# Fitting a minibinder to a rhodanese-like domain

An arginine stands on one helix of our target, a rhodanese-like domain-containing protein, with a leucine and a tyrosine beside it. It offers a partner both a positive tip and a long, greasy stem. Nearby lies another helix, rich in acidic residues.

The target's sequence: MPPRPHFIDLRPSKQRAAAPLAPPEQVTALTLEQIEDGQHGLTPALGPLLVVCQRGTQADLAARYLRADGLDAQAWRGNLSNIDPEG

The starting binder, three helices in 90 residues: MVEILKRAVRRLRRFIKALKEIEEEGNFREFSRLLHRYFERYKREFQEVKRLVEEYREGRPEDREEIERLREEYEELFREFQELAEEHSQ

Backbone model:
């Protein structure tokens, strides 16, 4: 079985509440600032990470920072209304 | 103080690295968008770094040399950042 991805949700709380990505245990809400500072608490034990924002640019930047921290992170590039993870 | 400056240096270095990666990938639209979105943020951060160092000169001296080294490192990074922005604004 492929591992289920864990979502890193960069969206503001209002957007997160209006369109939840997945069950809360599969989602961690963080800010870009927290990721920049390494103040995220994420570990490789979570498996693959998919970073979500309203625009792919912020998510891509965050994923690059998380990869620099040794994590398996990619920006989710799909439509936000269609958040179902691929695979 | 020292940890605050270390974080600032790390943030800007990582941002510059990300910009260069995006540029090497040929995604110039996103490169320009990131520059526009974050230029003022890092300009403000540099001003804050300078202010913090000035305030520290009137505080405890035991970390002074490291504080100045970090400020100089940030300044070099910011100059590199400005050069990237200038190369893509002409």
């Amino acid at each position: 079985m492929p591992p289920r991805p864990h979502f890193i949700d960069l969206r503001p709380s209002k957007q997160r509440a209006a369109a939840p990505l997945a069950p809360p245990e599969q989602v961690t809400a963080l800010t870009l600032e927290q990721i920049e500072d390494g103040q995220h608490g994420l570990t490789p034990a979570l498996g693959p990470l998919l970073v979500v924002c309203q625009r792919g640019t912020q998510a891509d930047l965050a994923a690059r920072y998380l990869r620099a921290d040794g994590l398996d992170a990619q920006a989710w590039r799909g439509n936000l209304s269609n958040i179902d993870p691929e695979g | 103080m020292v940890e605050i400056l270390k974080r600032a240096v790390r943030r800007l270095r990582r941002f510059i690295k990300a910009l260069k990666e995006i540029e090497e990938e040929g995604n110039f639209r996103e490169f320009s968008r990131l520059l526009h979105r974050y230029f003022e943020r890092y300009k403000r951060e540099f001003q804050e770094v300078k202010r913090l160092v000035e305030e520290y000169r009137e505080g405890r001296p035991e970390d002074r040399e490291e504080i100045e080294r970090l400020r100089e490192e940030y300044e070099e990074l910011f100059r590199e950042f400005q050069e990237l922005a200038e190369e893509h604004s002409q």

Every structure and outcome here is computed, and none has been checked by experiment. Each round makes replacements in the reference, the best design so far, and is compared with it. Target residues are always identified as such; all others belong to the binder.

## Round 1: A18L, R37E and R41Y

Should A18L with R37E and R41Y count as a gain in binding? No, the prediction is a loss.

On the first helix, L18 rests against target R64 and Y65, which alanine only grazed. On the second, E37 removes a positive charge near target R55, but Y41 gives up arginine's salt bridge to target E36, and L34 leaves target T57. These losses may outweigh the added packing. The starting design remains the reference.

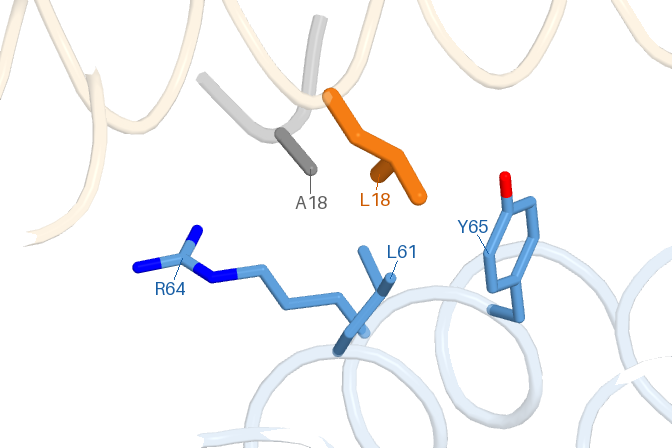
A18L beside target L61, R64 and Y65, with the old side chain gray, the new one orange and target residues blue. These views use one predicted model apiece and draw its polar contacts as dashes; only those that persist from model to model count as bonds in the text.

## Round 2: I22V and L34F

True or false: I22V with L34F favors binding. True, according to the prediction, and both are carried forward.

V22 lies against target R64, as isoleucine did. On the second helix, where leucine reached only target T57, F34 spreads across target T57, D60, L61 and R64. New salt bridges join E30 to target R64 and R33 to target D60. A broad ring covering this patch is the likeliest explanation, although neither replacement is tested alone.

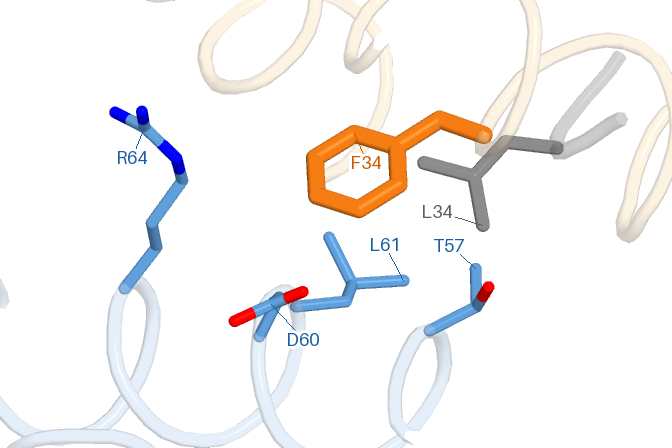
L34F with target T57, D60, L61 and R64.

## Round 3: K6R, F31L and R37E

Are K6R, F31L and R37E together neutral for binding? Yes, they are predicted to be, so the reference stands.

Positions 6 and 31 stay clear of the target. E37 relieves the like-charge pairing with target R55 and hydrogen bonds to target T57, backbone included. However, F34 slips off target R64, which may cancel the benefit.

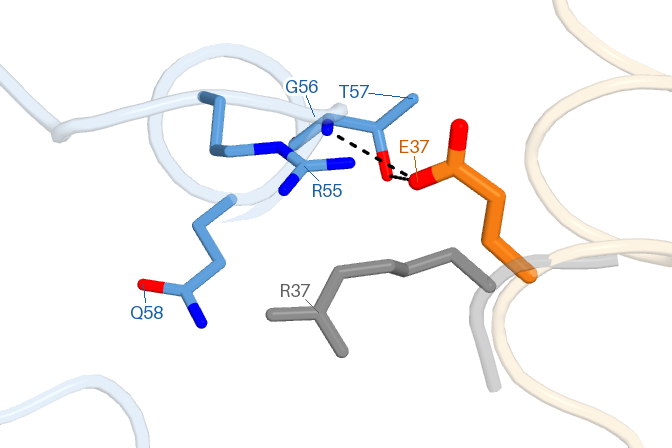
R37E near target R55, G56, T57 and Q58.

## Round 4: E30L and R37E

So if we introduce E30L and R37E, does binding go down? No, it holds steady in the model, and we keep the reference.

E30 sat near the like charge of target D60 while bridging to target R64. Leucine gives up both and leans on target T57 and D60. E37 again hydrogen bonds to target T57, but R33 loses its bridge to target D60. The exchange appears roughly even.

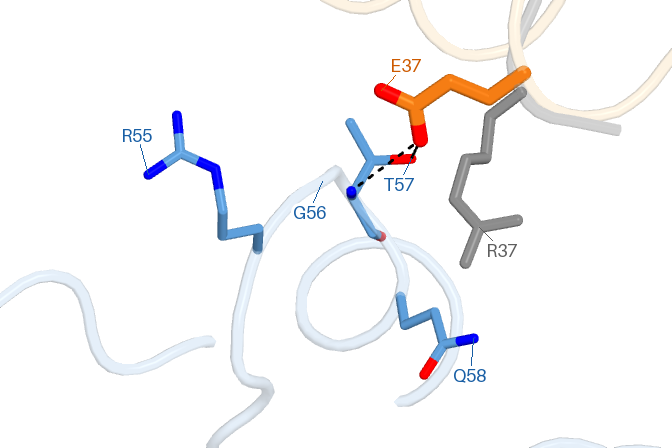
R37E among target R55, G56, T57 and Q58.

## Round 5: R14K, V22I and R41H

What happens to binding with R14K, V22I and R41H? It is predicted to fall sharply, and the variant is set aside.

From the first helix, R14 hydrogen bonds to the backbone of target I35, E36 and Y65 and forms a salt bridge with target D69. Lysine still touches target Y65, but of those bonds keeps only the one to target E36. Its single amino group probably cannot replace arginine's broad, forked tip. H41 also loses the bridge to target E36, while I22 stays against target R64.

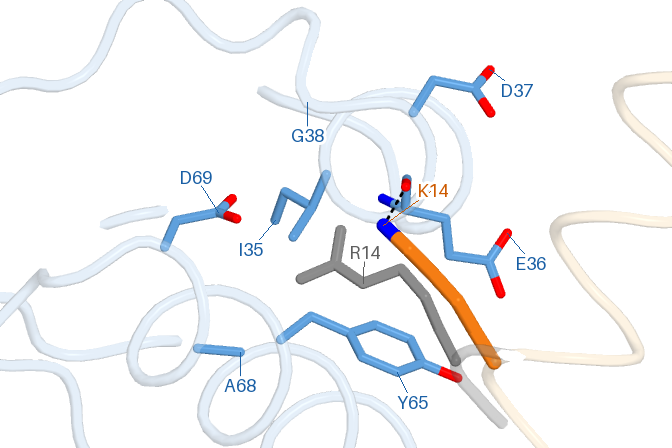
R14K with target I35, E36, D37, Y65 and D69.

## Round 6: R11Q, R14Y and R33S

Do R11Q, R14Y and R33S make a variant that gains binding? No, modelled binding weakens, so none is kept.

Q11 trades salt bridges with target E36 and D37 for a hydrogen bond to the latter. Y14 lies along target Y65 and A68 and hydrogen bonds to target D69, but makes none of arginine's backbone bonds. S33 lets go of target T57 and D60. Removing so much positive charge opposite acidic residues is a plausible cause.

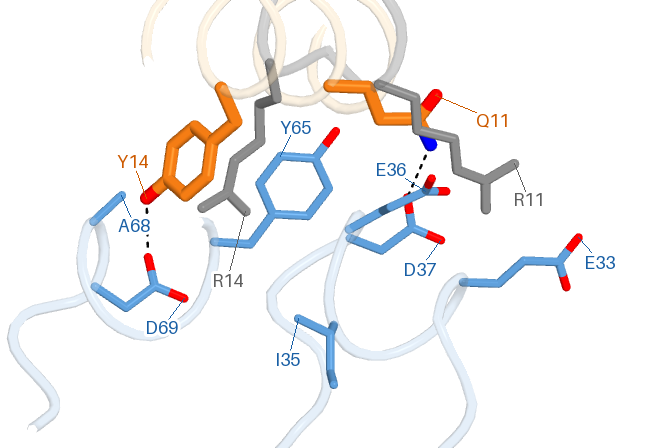
R14Y and R11Q facing target E36, D37, Y65, A68 and D69.

## Round 7: R37E and R41K

True or false: R37E with R41K favors binding. False; the pair is predicted to disfavor it and is dropped.

E37 stays against target T57, without the hydrogen bonds seen earlier, and K41 preserves the salt bridge to target E36. With a repulsion near target R55 removed as well, the contacts do not explain the decline.

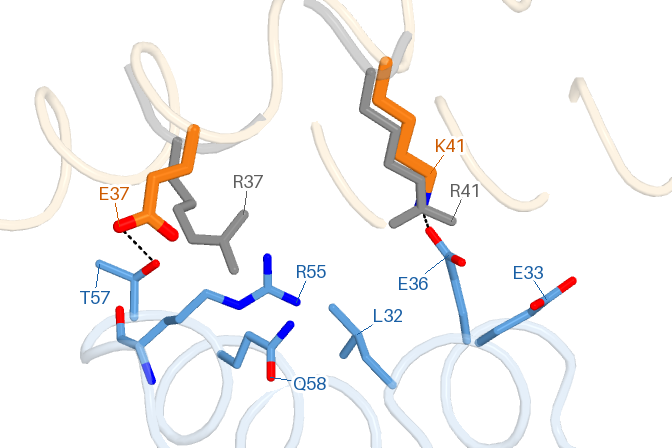
R37E and R41K with target E36, R55 and T57.

## Round 8: R11K, R14N and Y38F

Is the combination of R11K, R14N and Y38F neutral? No, it is computed to be detrimental, and the reference is unchanged.

K11 touches target D37 but forms no salt bridge, so charge alone seems insufficient here. The short N14 hydrogen bonds to target D69 and misses the backbone. On the second helix, F38 loses tyrosine's hold on target L32 and L61, and F15 also leaves target L61. Both polar and hydrophobic contacts suffer.

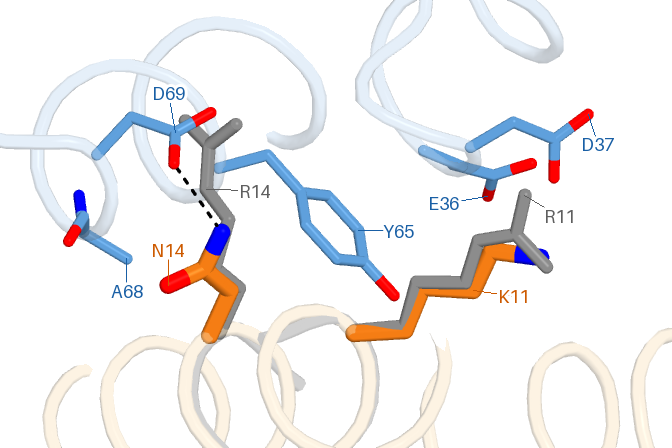
R14N and R11K near target E36, D37, A68 and D69, with the old binder laid onto the new pose.

## Round 9: A18I and E87K

If we bring in A18I and E87K, does binding go down? Yes, it drops in the prediction, so we pass over them.

I18 presses on target L61, R64 and Y65, which alanine merely brushed. Position 87, on the third helix, is off the interface. E21 loses its bridge to target R64, and R10 and R11 loosen from target E36. The added bulk may cost neighboring contacts as it makes its own.

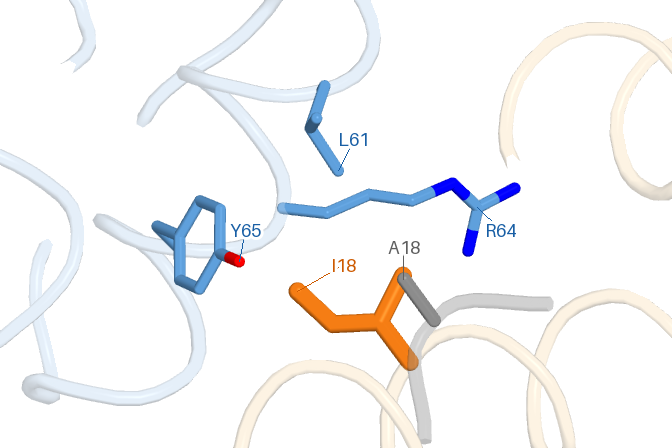
A18I against target L61, R64 and Y65.

## Round 10: R11H and E25Y

Where does binding go with R11H and E25Y? Steeply down, by the prediction, and neither is retained.

H11 hydrogen bonds to target D37 but lacks arginine's salt bridges. Farther along the first helix, Y25 abandons the bridge to target R64 and only skims target R67. The binder shifts position, and R14 loses its backbone bond to target Y65. These separated charge pairs probably help hold the helix in register.

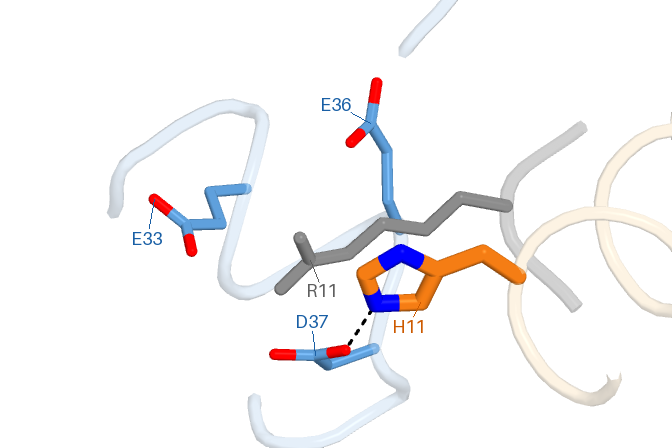
R11H beside target E33, E36 and D37.

## Round 11: M1S, E30L and R37E

Should M1S with E30L and R37E count as a gain? Yes, predicted binding improves, and this becomes the reference.

L30 lightly touches target T57, D60 and R64, while E37 rests on target T57. The like-charge pairings of these positions with target D60 and R55 disappear, as do the salt bridges from positions 30 and 33. Yet the same pair is neutral in round 4, and the only addition, S1 at the chain's tip, does not engage the target. The contacts leave that difference unexplained.

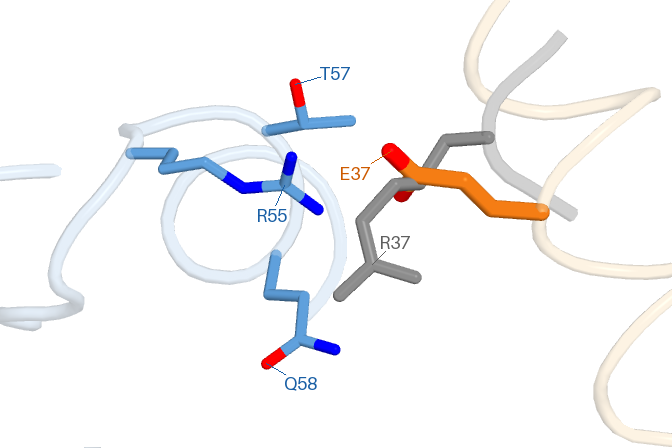
R37E with target R55, T57 and Q58.

## Round 12: E3R, A8Y and R41K

True or false: E3R, A8Y and R41K together favor binding. False; predicted binding is essentially unaffected, and the reference stays.

Positions 3 and 8 have no lasting partner on the target. In this reference R41 only grazes target L32, E36 and L61, whereas K41 forms a salt bridge with target E36. That bridge brings no evident net benefit.

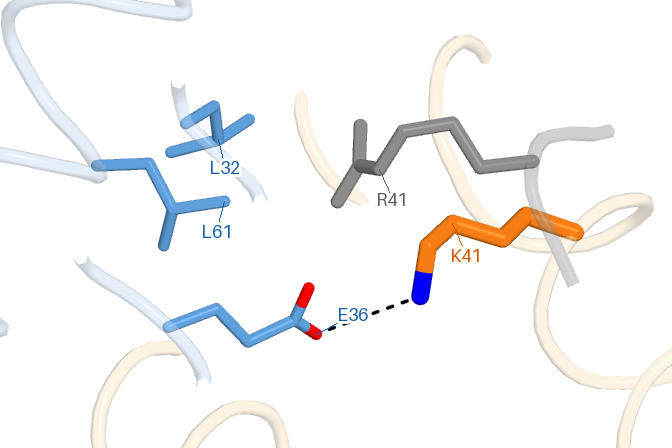
R41K near target L32, E36 and L61.

## Round 13: R41K and D63S

Is R41K with D63S a neutral change? No, the model finds it detrimental, so it goes no further.

K41 turns arginine's faint contacts into bridges with target E33 and E36, while R11 no longer nestles against target E36. Position 63 lies in a loop, out of contact. Losing its aspartate could affect the binder's own fold, but the interface offers no clear reason.

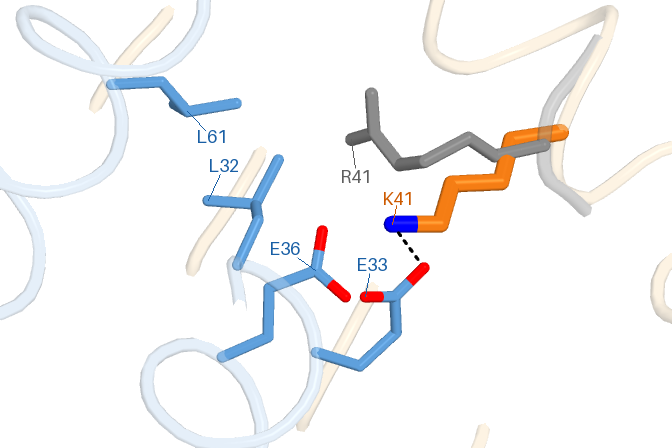
R41K with target L32, E33, E36 and L61.

## Round 14: R41K and E86R

So with R41K and E86R, does binding go down? No, it is expected to hold steady, leaving the reference in place.

K41 now bridges to target E33, and R11 again eases away from target E36. Position 86, on the third helix, reaches nothing on the target. Lysine's changing partners suggest that position 41 is no fixed anchor.

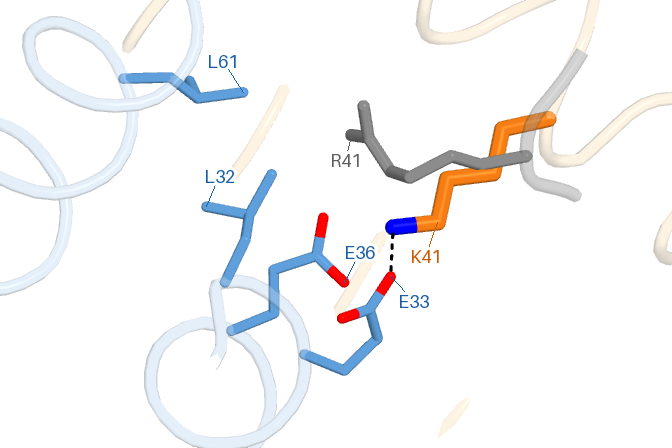
R41K beside target L32, E33, E36 and L61.

## Round 15: A18I, F39V and E87K

What happens to binding with A18I, F39V and E87K? It likely stays put, the model says, and so does the reference.

Positions 39 and 87 are outside the interface. I18 again fills the space by target L61, R64 and Y65, but F15 loses target L61 and R11 loosens from target E36. As in round 9, new packing comes with losses nearby, though here without an overall penalty.

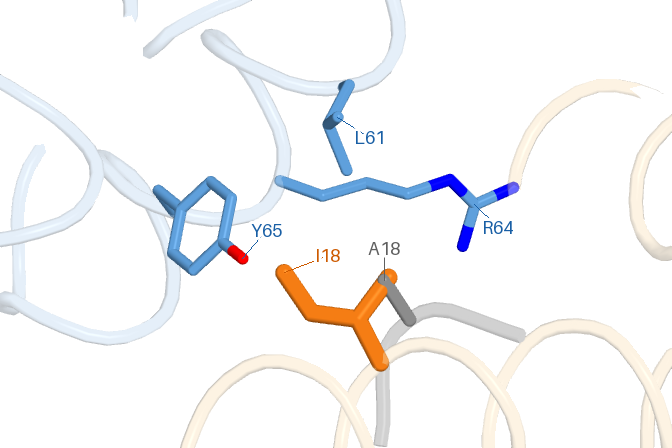
A18I with target L61, R64 and Y65.

## Round 16: R10L, V22L and R41H

Do R10L, V22L and R41H amount to a gain in binding? No, they bring a large predicted loss and are discarded.

Leucine at position 10 cannot make arginine's hydrogen bond to the backbone of target D37, and R14 loses its bond to the backbone of target I35. L22 still meets target R64, while H41 is out of touch. A weakened backbone grip may be responsible, but R41H also appears in round 5's steep fall and could contribute.

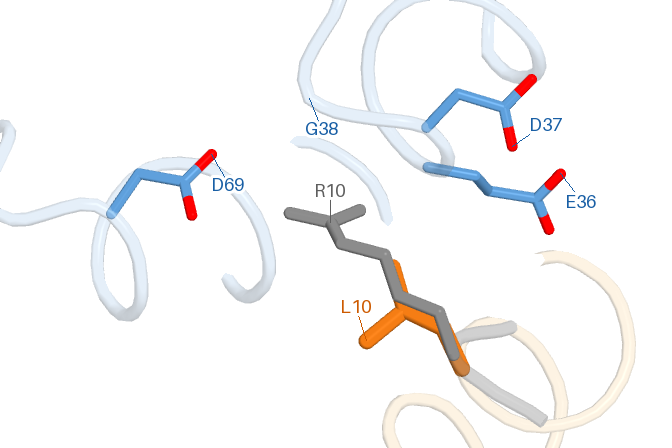
R10L near target E36, D37, G38 and D69.

## Round 17: V9A, E21Q and R41K

True or false: V9A, E21Q and R41K together favor binding. False; computed binding is about the same, and we keep the reference.

Position 9 makes no contact. Q21 exchanges a salt bridge with target R64 for a glancing touch, while K41 gains a bridge to target E36. One may offset the other, or E25 may suffice as a partner for target R64.

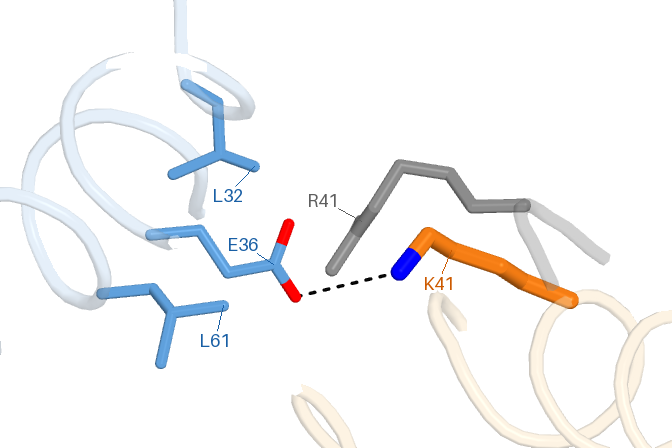
R41K among target L32, E36 and L61.

## Round 18: A8Y and F81L

Are A8Y and F81L neutral for binding? Yes, as far as the prediction goes, so the reference holds.

Neither position engages the target, before or after. Elsewhere R7 gains a salt bridge to target D37, while hydrogen bonds from R33 to target T57 and from Y42 to target E36 lapse. These indirect changes seem to balance.

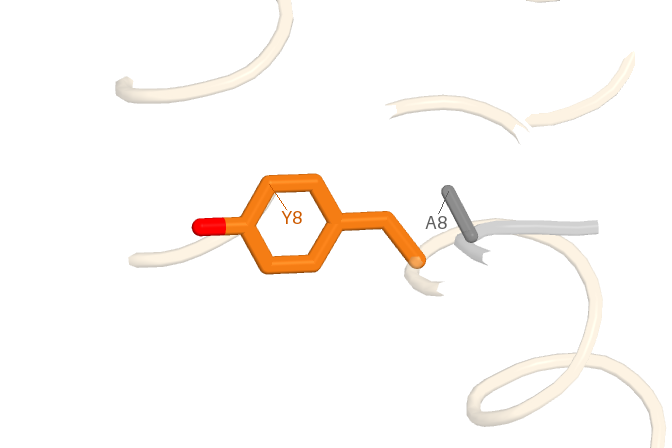
A8Y, with no target residue close enough to be drawn.

## What this target wants from a binder

The best design comes from round 11 and carries M1S, I22V, E30L, L34F and R37E. Its interface is modelled with confidence, and its predicted binding is far better than that of the start.

Its sequence: SVEILKRAVRRLRRFIKALKEVEEEGNFRLFSRFLHEYFERYKREFQEVKRLVEEYREGRPEDREEIERLREEYEELFREFQELAEEHSQ

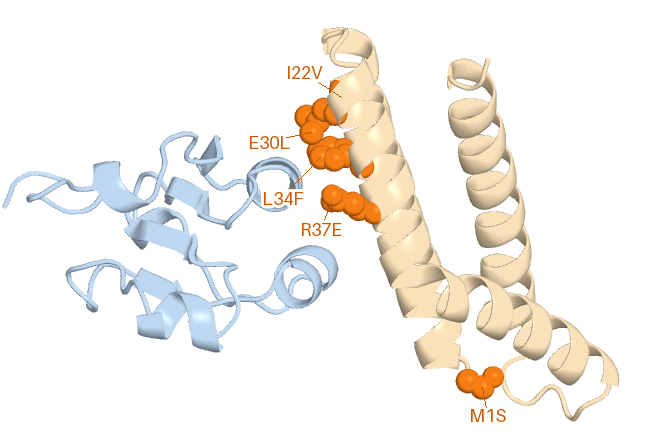
The whole final complex, with the target pale blue, the binder pale orange and side chains that differ from the start as orange spheres.

The predictions favor arginines along the first helix, facing the target's acidic residues and exposed backbone. R14 ties the backbone of target I35, E36 and Y65 to target D69, R11 bridges to target E33 and D37, and R10 bonds to the backbone of target D37. Every variant replacing one of them fares worse, though always alongside other replacements.

Around target R64, the predictions favor acids for the tip, especially E25 with E21 in support, and nonpolar side chains for the stem: a compact V22 and an aromatic F34 that also covers target T57, D60 and L61. F15 adds cover on target L61, and Y42 hydrogen bonds to target E36. L30 and E37 avoid like charges near target D60 and R55, but their benefit depends on context.

The predictions discourage stripping the first helix of its charged anchors, even when lysine stands in for arginine, and placing histidine or tyrosine at position 41. Neither extra bulk at position 18 nor a lysine salt bridge from position 41 ever comes with a predicted gain, so a new contact is best judged together with what its neighbors lose.